Client: My target is an Asp23/Gls24 family envelope stress response protein from Eubacteriales: MGGSKMSATIQNEMGKIVYSDDYIATIVGCAATECYGVVGMAVAKASDGLWNAIKKENLKKGVRISVDESHRLKIDLNVVVEYGISIYAAASSIIETIRYKVESATGLSVKEVNIIVSGIRVQD

The starting design is a 63-residue minibinder: SIRIKKFKIPLPGGDILIVVLEKKEGQSDEEFDKIANELLKRLEEEAKSLGLNEKIKVEEEKQ

Modelled complex:
Amino acid sequence: MGGSKMSATIQNEMGKIVYSDDYIATIVGCAATECYGVVGMAVAKASDGLWNAIKKENLKKGVRISVDESHRLKIDLNVVVEYGISIYAAASSIIETIRYKVESATGLSVKEVNIIVSGIRVQD
Amino acid sequence: SIRIKKFKIPLPGGDILIVVLEKKEGQSDEEFDKIANELLKRLEEEAKSLGLNEKIKVEEEKQ
Repeated sequence: MGGSKMSATIQNEMGKIVYSDDYIATIVGCAATECYGVVGMAVAKASDGLWNAIKKENLKKGVRISVDESHRLKIDLNVVVEYGISIYAAASSIIETIRYKVESATGLSVKEVNIIVSGIRVQD
Repeated sequence: SIRIKKFKIPLPGGDILIVVLEKKEGQSDEEFDKIANELLKRLEEEAKSLGLNEKIKVEEEKQ
């Protein structure tokens, strides 16, 4: 049985809110690009091994959203970071920022944020 | 040929960091291996300085 795609849903005394993956992914993409050391969002090109920068209006394309049975989010994102920064520190900062912004905007719980560093930009 | 190395690093709290290194066109296998080893050492040193004991899982894909 393939897993069915669950929608991110908040149910409370006021009613039911359903959030699209695109909406959540846009929040994630925008938040990630604001983080220190992040050059941009990326989608790797398999054929030539080079990452492609994603324009601001399409930042969600570097993000994947999954929802579990408890309506908790799993967020996977692809980023390019500056060479020479601490990759662990950048990842931790991105994770904290994304969890905060998504939970604040939606009220949903973020279970897991996976950072895929698909490119490292060399400066100088 | 296409070579991709992935360095999978579990983080405290259940989050996961994956660093992807792709061999560039025109790059020799020796140069790629050297860069990959330097990256692994950098990641291991940083993890140690942060008190992280999780092993970095290295996966490689070839053509």

How does it sit?

Consultant: The structures and binding outcomes here are all computed, not measured. The binder's second strand pairs with the target strand bearing Ile115 and Val117, while its first strand and helix surround target Tyr88.

Client: The first round is L11K+L17Q. Binder Leu11 touches target Tyr88, and Leu17 rests against target Ile87, Ala91 and Ile115. How would you characterise the effect?

Consultant: Unfavourable: predicted binding suffers badly, and no reliable pose emerges. Charged and polar groups probably suit this hydrophobic patch poorly, though the changes aren't separated.

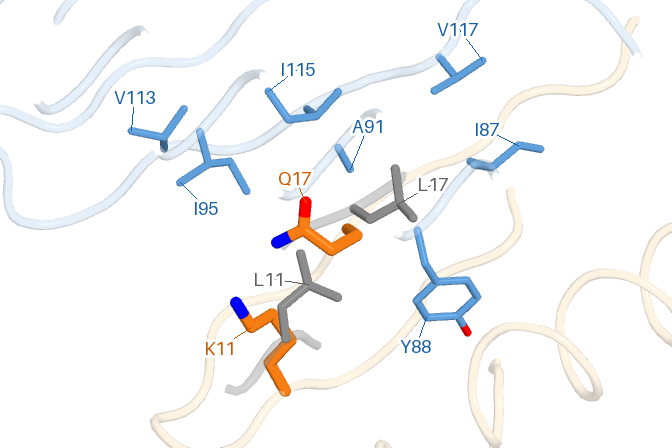
L11K+L17Q laid onto the earlier pose, with old side chains gray, new ones orange and target residues, including Ile87, Tyr88 and Ile115, blue. In every panel, a dashed line is a polar contact in that particular model; the text goes by what most predictions agree on, which may be fewer bonds.

Client: Binder Ile16 leans on target Asn114 and pairs with Ile115; binder Leu52 touches target Tyr88. Assuming I16E+L52A, is binding predicted to drop?

Consultant: No, it's predicted to rise, making this the incumbent. Glu16 keeps the backbone hydrogen bonds without the Asn114 packing, and Ala52 still reaches Tyr88. Binder Arg42 and Leu50 gain contacts with target Ile87 and Ala89, respectively. The helix may settle better, but neither change alone can take the credit.

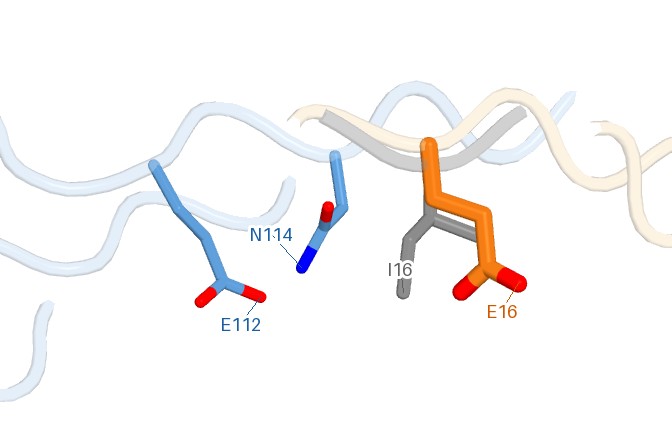
I16E beside target Glu112 and Asn114.

Client: Binder Glu16 bonds through its backbone to target Asn114 and Ile115. Does E16D gain or lose affinity against the incumbent?

Consultant: It loses predicted affinity. The shorter Asp16 keeps those bonds but puts its negative charge near target Glu112, probably causing repulsion.

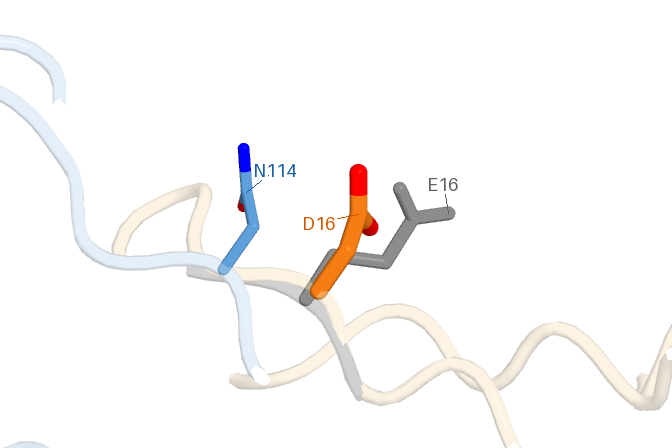
E16D beside target Asn114.

Client: Binder Asp15 touches target Ile95 and Val113, hydrogen-bonds to Val113's backbone and forms a salt bridge with Arg99. Briefly, how does D15H+E16L, which also replaces the strand-pairing Glu16, change binding?

Consultant: It leaves modelled binding about as is. His15 loses the salt bridge but keeps the Val113 bond, and Leu16 rests on target Asn114. Gains and losses may cancel. The incumbent stays.

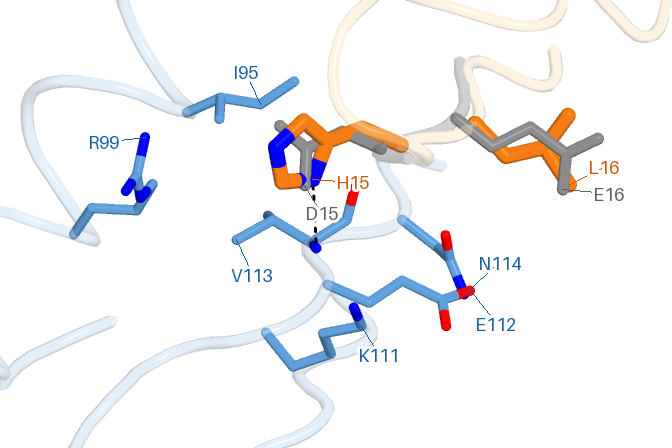
D15H+E16L near target Ile95, Arg99, Val113 and Asn114.

Client: Binder Arg42 and Glu46 both touch target Ile87 and together hydrogen-bond along the stretch from Ile85 to Tyr88. Does R42I+E46L confer improved recognition?

Consultant: No, predicted recognition worsens sharply, with no dependable placement. Hydrophobic side chains cannot supply those hydrogen bonds, which probably anchor the binder's helix.

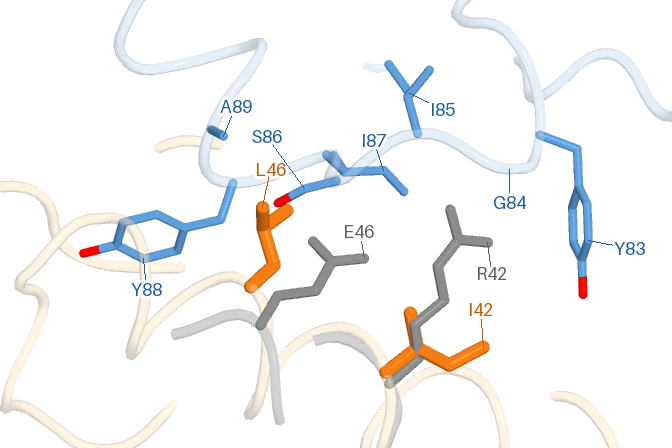
R42I+E46L laid onto the earlier pose, near target Ile85, Ser86, Ile87 and Tyr88.

Client: Could you help me understand L17M+K24R? Binder Leu17 sits among target Ile87, Ala91 and Ile115, while binder Lys24, in a loop, has no lasting contact.

Consultant: Recognition is expected to suffer greatly, and the pose becomes uncertain. Position 17 is the likelier cause, since it lies in the interface, but this pair cannot establish that.

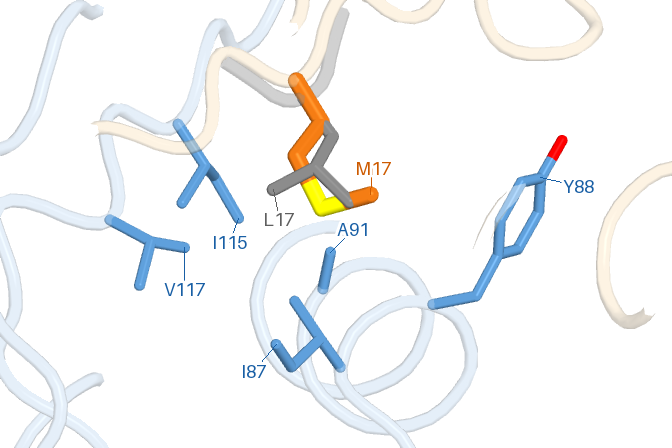
L17M near target Ile87, Ala91 and Ile115.

Client: Characterise D15E, which lengthens the binder aspartate bonded to target Arg99 and Val113.

Consultant: Strongly unfavourable for predicted binding. Glu15 keeps the salt bridge but loses the hydrogen bond to Val113's backbone. With the charge unchanged, the extra methylene probably spoils the fit.

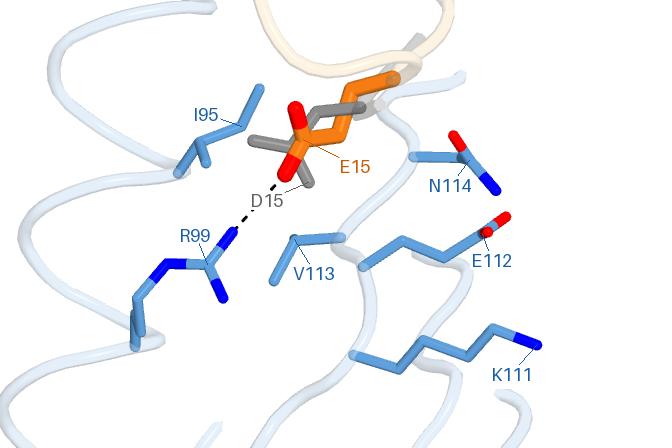
D15E near target Arg99, Glu112 and Val113.

Client: Assume D15E+A52L, replacing that same aspartate and restoring leucine where binder Ala52 meets target Tyr88. Is binding predicted to drop?

Consultant: Yes, it's predicted to drop steeply, leaving no trustworthy pose. D15E does comparable harm alone, so leucine's share is unclear.

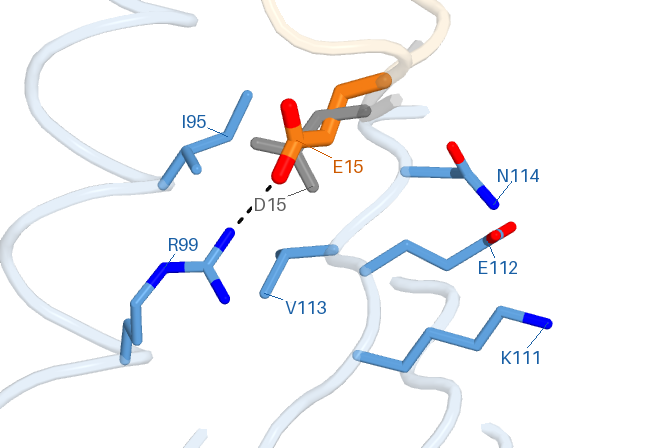
D15E beside target Ile95, Arg99 and Val113.

Client: Does L17M alone gain or lose affinity, given leucine's contacts with target Ile87, Ala91 and Ile115?

Consultant: It loses a great deal of predicted affinity. Met17 reaches target Tyr88 and Val117 but gives up Ile115. This pocket seems to need leucine's branched shape as well as its hydrophobicity.

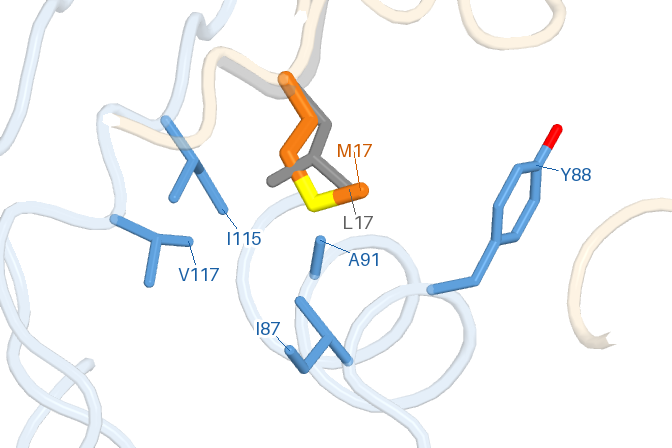
L17M among target Ile87, Tyr88, Ala91, Ile115 and Val117.

Client: Binder Glu16 pairs with target Ile115, and Leu39, in the binder's helix, grazes target Ile120. What does E16P+L39N do?

Consultant: It severely erodes computed binding, and no clear pose remains. Proline lacks the backbone NH used in strand pairing, while Asn39 may weaken the binder's own core. Either could be responsible.

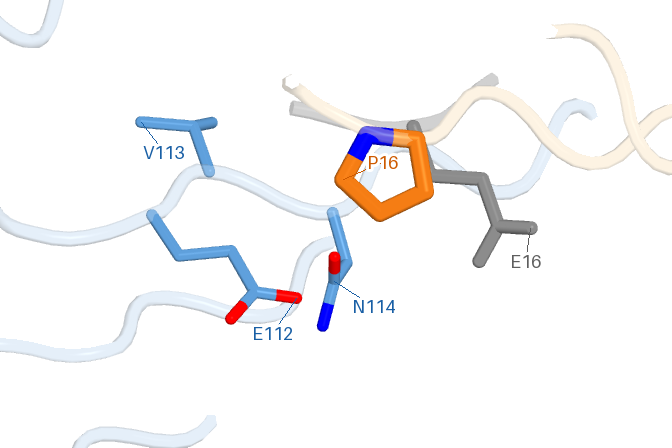
E16P near target Glu112, Val113 and Asn114.

Client: Binder Ile18 lies against target Ile116 and makes backbone bonds with Ile115 and Val117. Does I18Y improve recognition?

Consultant: No, modelled recognition worsens. Tyr18 keeps those contacts and adds target Asn114, while binder Arg42 loses its packing against target Ile87. The bulky ring may shift the binder, though the contacts offer no clear explanation.

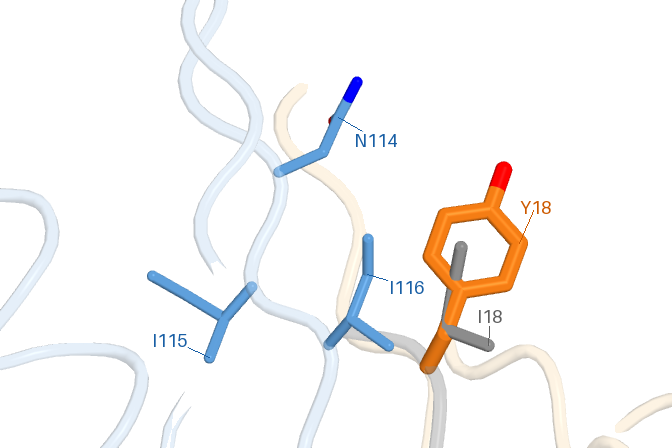
I18Y beside target Asn114, Ile115 and Ile116.

Client: I wonder how D15Q+A52L affects recognition. Binder Asp15 bonds to target Arg99 and Val113, and binder Ala52 touches target Tyr88.

Consultant: Predicted recognition suffers. Gln15 hydrogen-bonds to both partners but loses the packing against Val113. Leu52 still meets Tyr88, yet binder Arg42 and Leu50 lose their added contacts. Extra bulk at either position could be the cause.

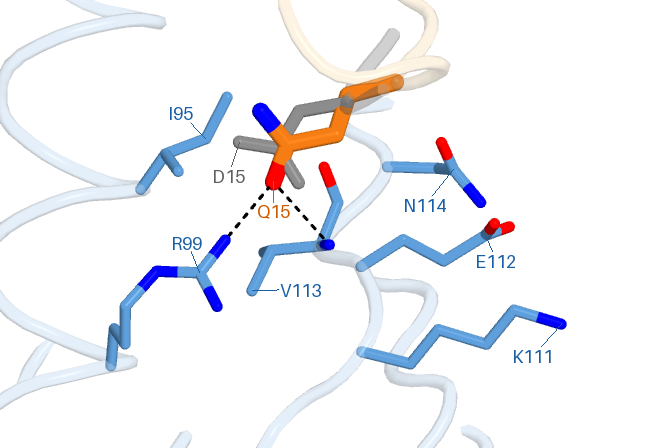
D15Q near target Ile95, Arg99 and Val113.

Client: How would you characterise D15L, at the binder aspartate that touches target Ile95 and bonds to Arg99 and Val113?

Consultant: Very unfavourable: computed binding suffers heavily, with no convincing pose. Leucine's side chain can make neither polar interaction, and hydrophobic contact apparently cannot substitute.

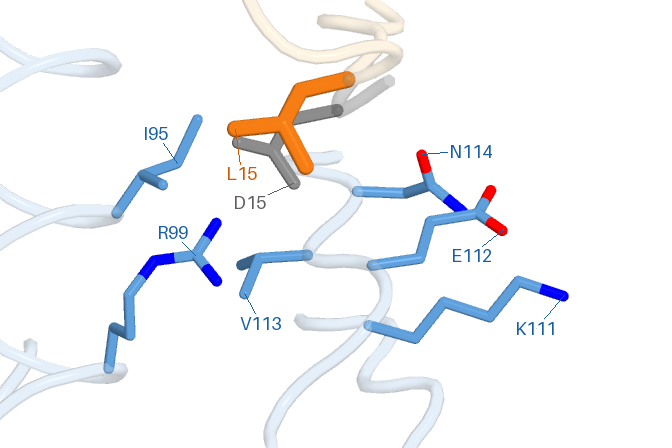
D15L near target Ile95, Arg99 and Val113.

Client: Binder Val19, on the second strand, rests against target Val117. With V19E, is binding predicted to drop?

Consultant: Yes, a large drop is predicted, and the binder cannot be placed reliably. Burying a carboxylate against hydrophobic side chains is probably too costly.

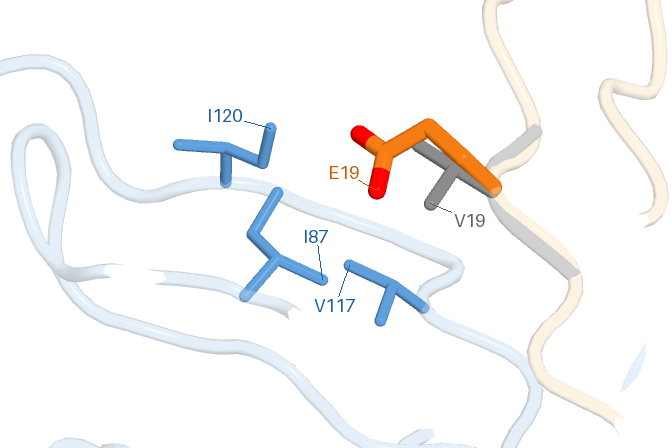
V19E among target Ile87, Val117 and Ile120.

Client: Binder Leu11 touches target Tyr88, and binder Val20 pairs with target Val117's backbone. Does L11S+V20I gain or lose affinity?

Consultant: It is expected to lose a lot. Ile20 keeps the pairing and adds target Ile116, but Ser11 only brushes Tyr88, and binder Leu17 loses target Ile87. Lost hydrophobic bulk at position 11 is the likelier cause, though it isn't isolated.

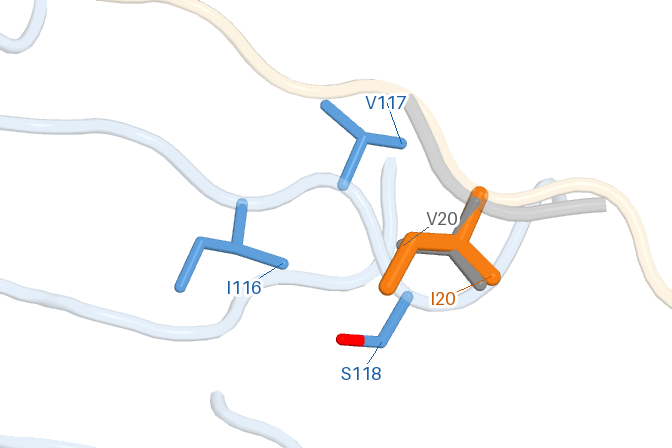
V20I beside target Ile116, Val117 and Ser118.

Client: Briefly, how does I18A change binding, given that binder Ile18 pairs with the target strand and touches its Ile116?

Consultant: It leaves predicted binding about level, so the incumbent stays. Ala18 retains the backbone bonds and still touches Ile116, suggesting that the backbone does most of the work here.

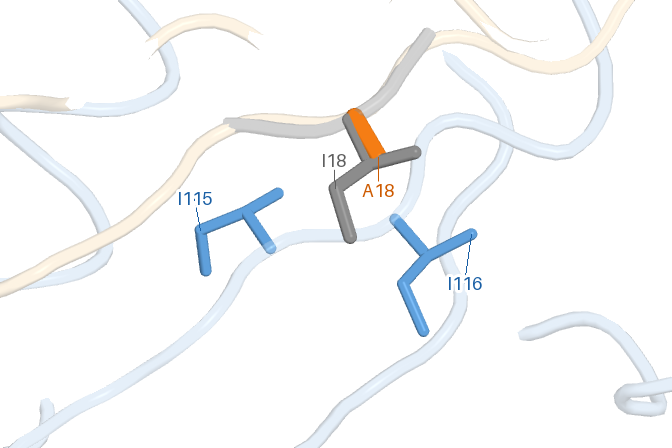
I18A beside target Ile115 and Ile116.

Client: Leu11, on the binder's first strand, contacts just Tyr88 on the target. Does L11M confer improved recognition?

Consultant: Yes, modelled recognition improves, and the change joins the incumbent. Met11 keeps Tyr88 and also reaches target Ala91, Ser92 and Ile95. Its longer, flexible side chain probably fills space along the target helix that leucine leaves open.

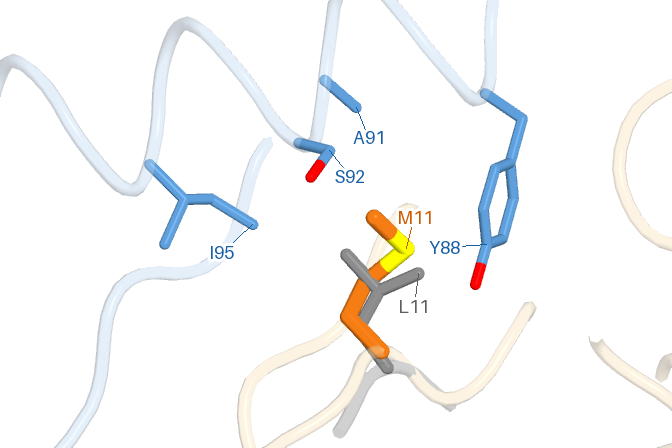
L11M among target Tyr88, Ala91, Ser92 and Ile95.

Client: Help me understand D15Y+E22N. Binder Asp15 still bonds to target Arg99 and Val113, while Glu22, further along the binder strand, makes no consistent contact.

Consultant: Recognition is predicted to suffer. Tyr15 lies against Arg99 and hydrogen-bonds to it, and Asn22 touches target Gly49. However, the salt bridge and Val113 bond disappear, as does binder Glu16's bond to target Asn114. The ring may crowd this end of the strand.

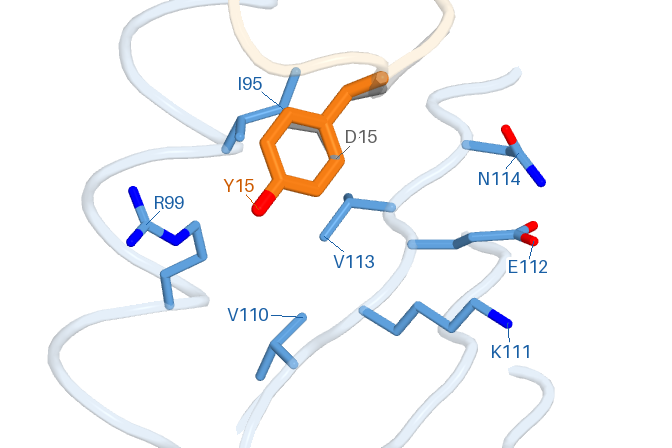
D15Y near target Ile95, Arg99, Glu112 and Val113.

Client: Characterise D15N+I35E. It replaces that same aspartate along with Ile35, a binder helix residue with no regular target contact.

Consultant: Favourable: predicted binding improves, and this becomes the incumbent. Asn15 keeps the packing against target Ile95 and Val113 and the bond to Val113's backbone, and holds Arg99 by a hydrogen bond. Glu35 stays off the interface. Size and hydrogen bonding may matter more than charge at position 15, although either change could explain the gain.

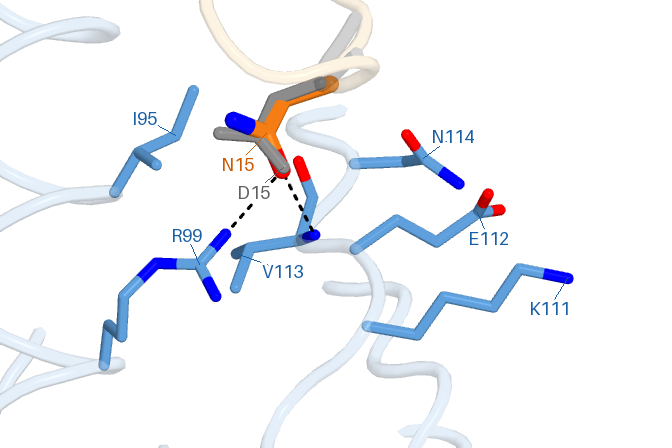
D15N near target Ile95, Arg99 and Val113.

Client: Which design is best overall?

Consultant: The one carrying L11M+D15N+I16E+I35E+L52A, which has a confidently modelled interface and is predicted to bind far better than the start: SIRIKKFKIPMPGGNELIVVLEKKEGQSDEEFDKEANELLKRLEEEAKSLGANEKIKVEEEKQ

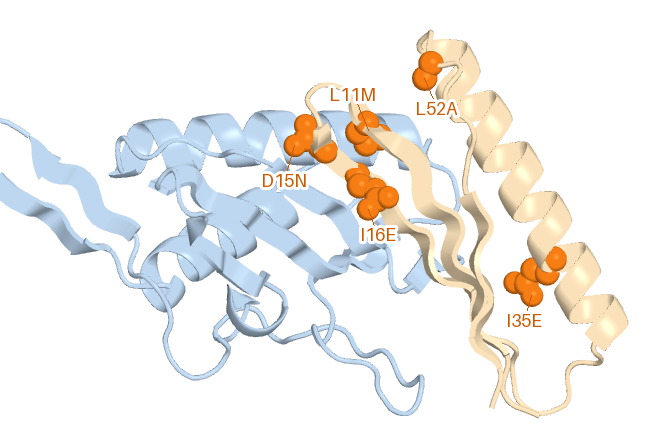
The whole final complex, with the target pale blue, the binder pale orange and side chains that differ from the start as orange spheres.

Client: So what does this target want from a binder?

Consultant: The predictions favour a strand that pairs with target Ile115 and Val117 through binder positions 16, 18 and 20. Glutamate suits position 16 better than aspartate, and isoleucine or alanine serves at 18. Beside that strand, they favour fitted hydrophobic side chains: methionine at 11, leucine at 17 and valine at 19, with binder Ile9, Ala47, Leu50 and Ala52 surrounding target Tyr88.

Polar anchors complete the interface. Position 15 does best with a short asparagine or aspartate that reaches both target Arg99 and Val113's backbone, while binder Arg42 and Glu46 hydrogen-bond around the start of the target helix. The predictions argue against polar replacements in the hydrophobic patch, methionine at 17, tyrosine at 18, long or purely hydrophobic side chains at 15, proline in the pairing strand, and making positions 42 and 46 both hydrophobic.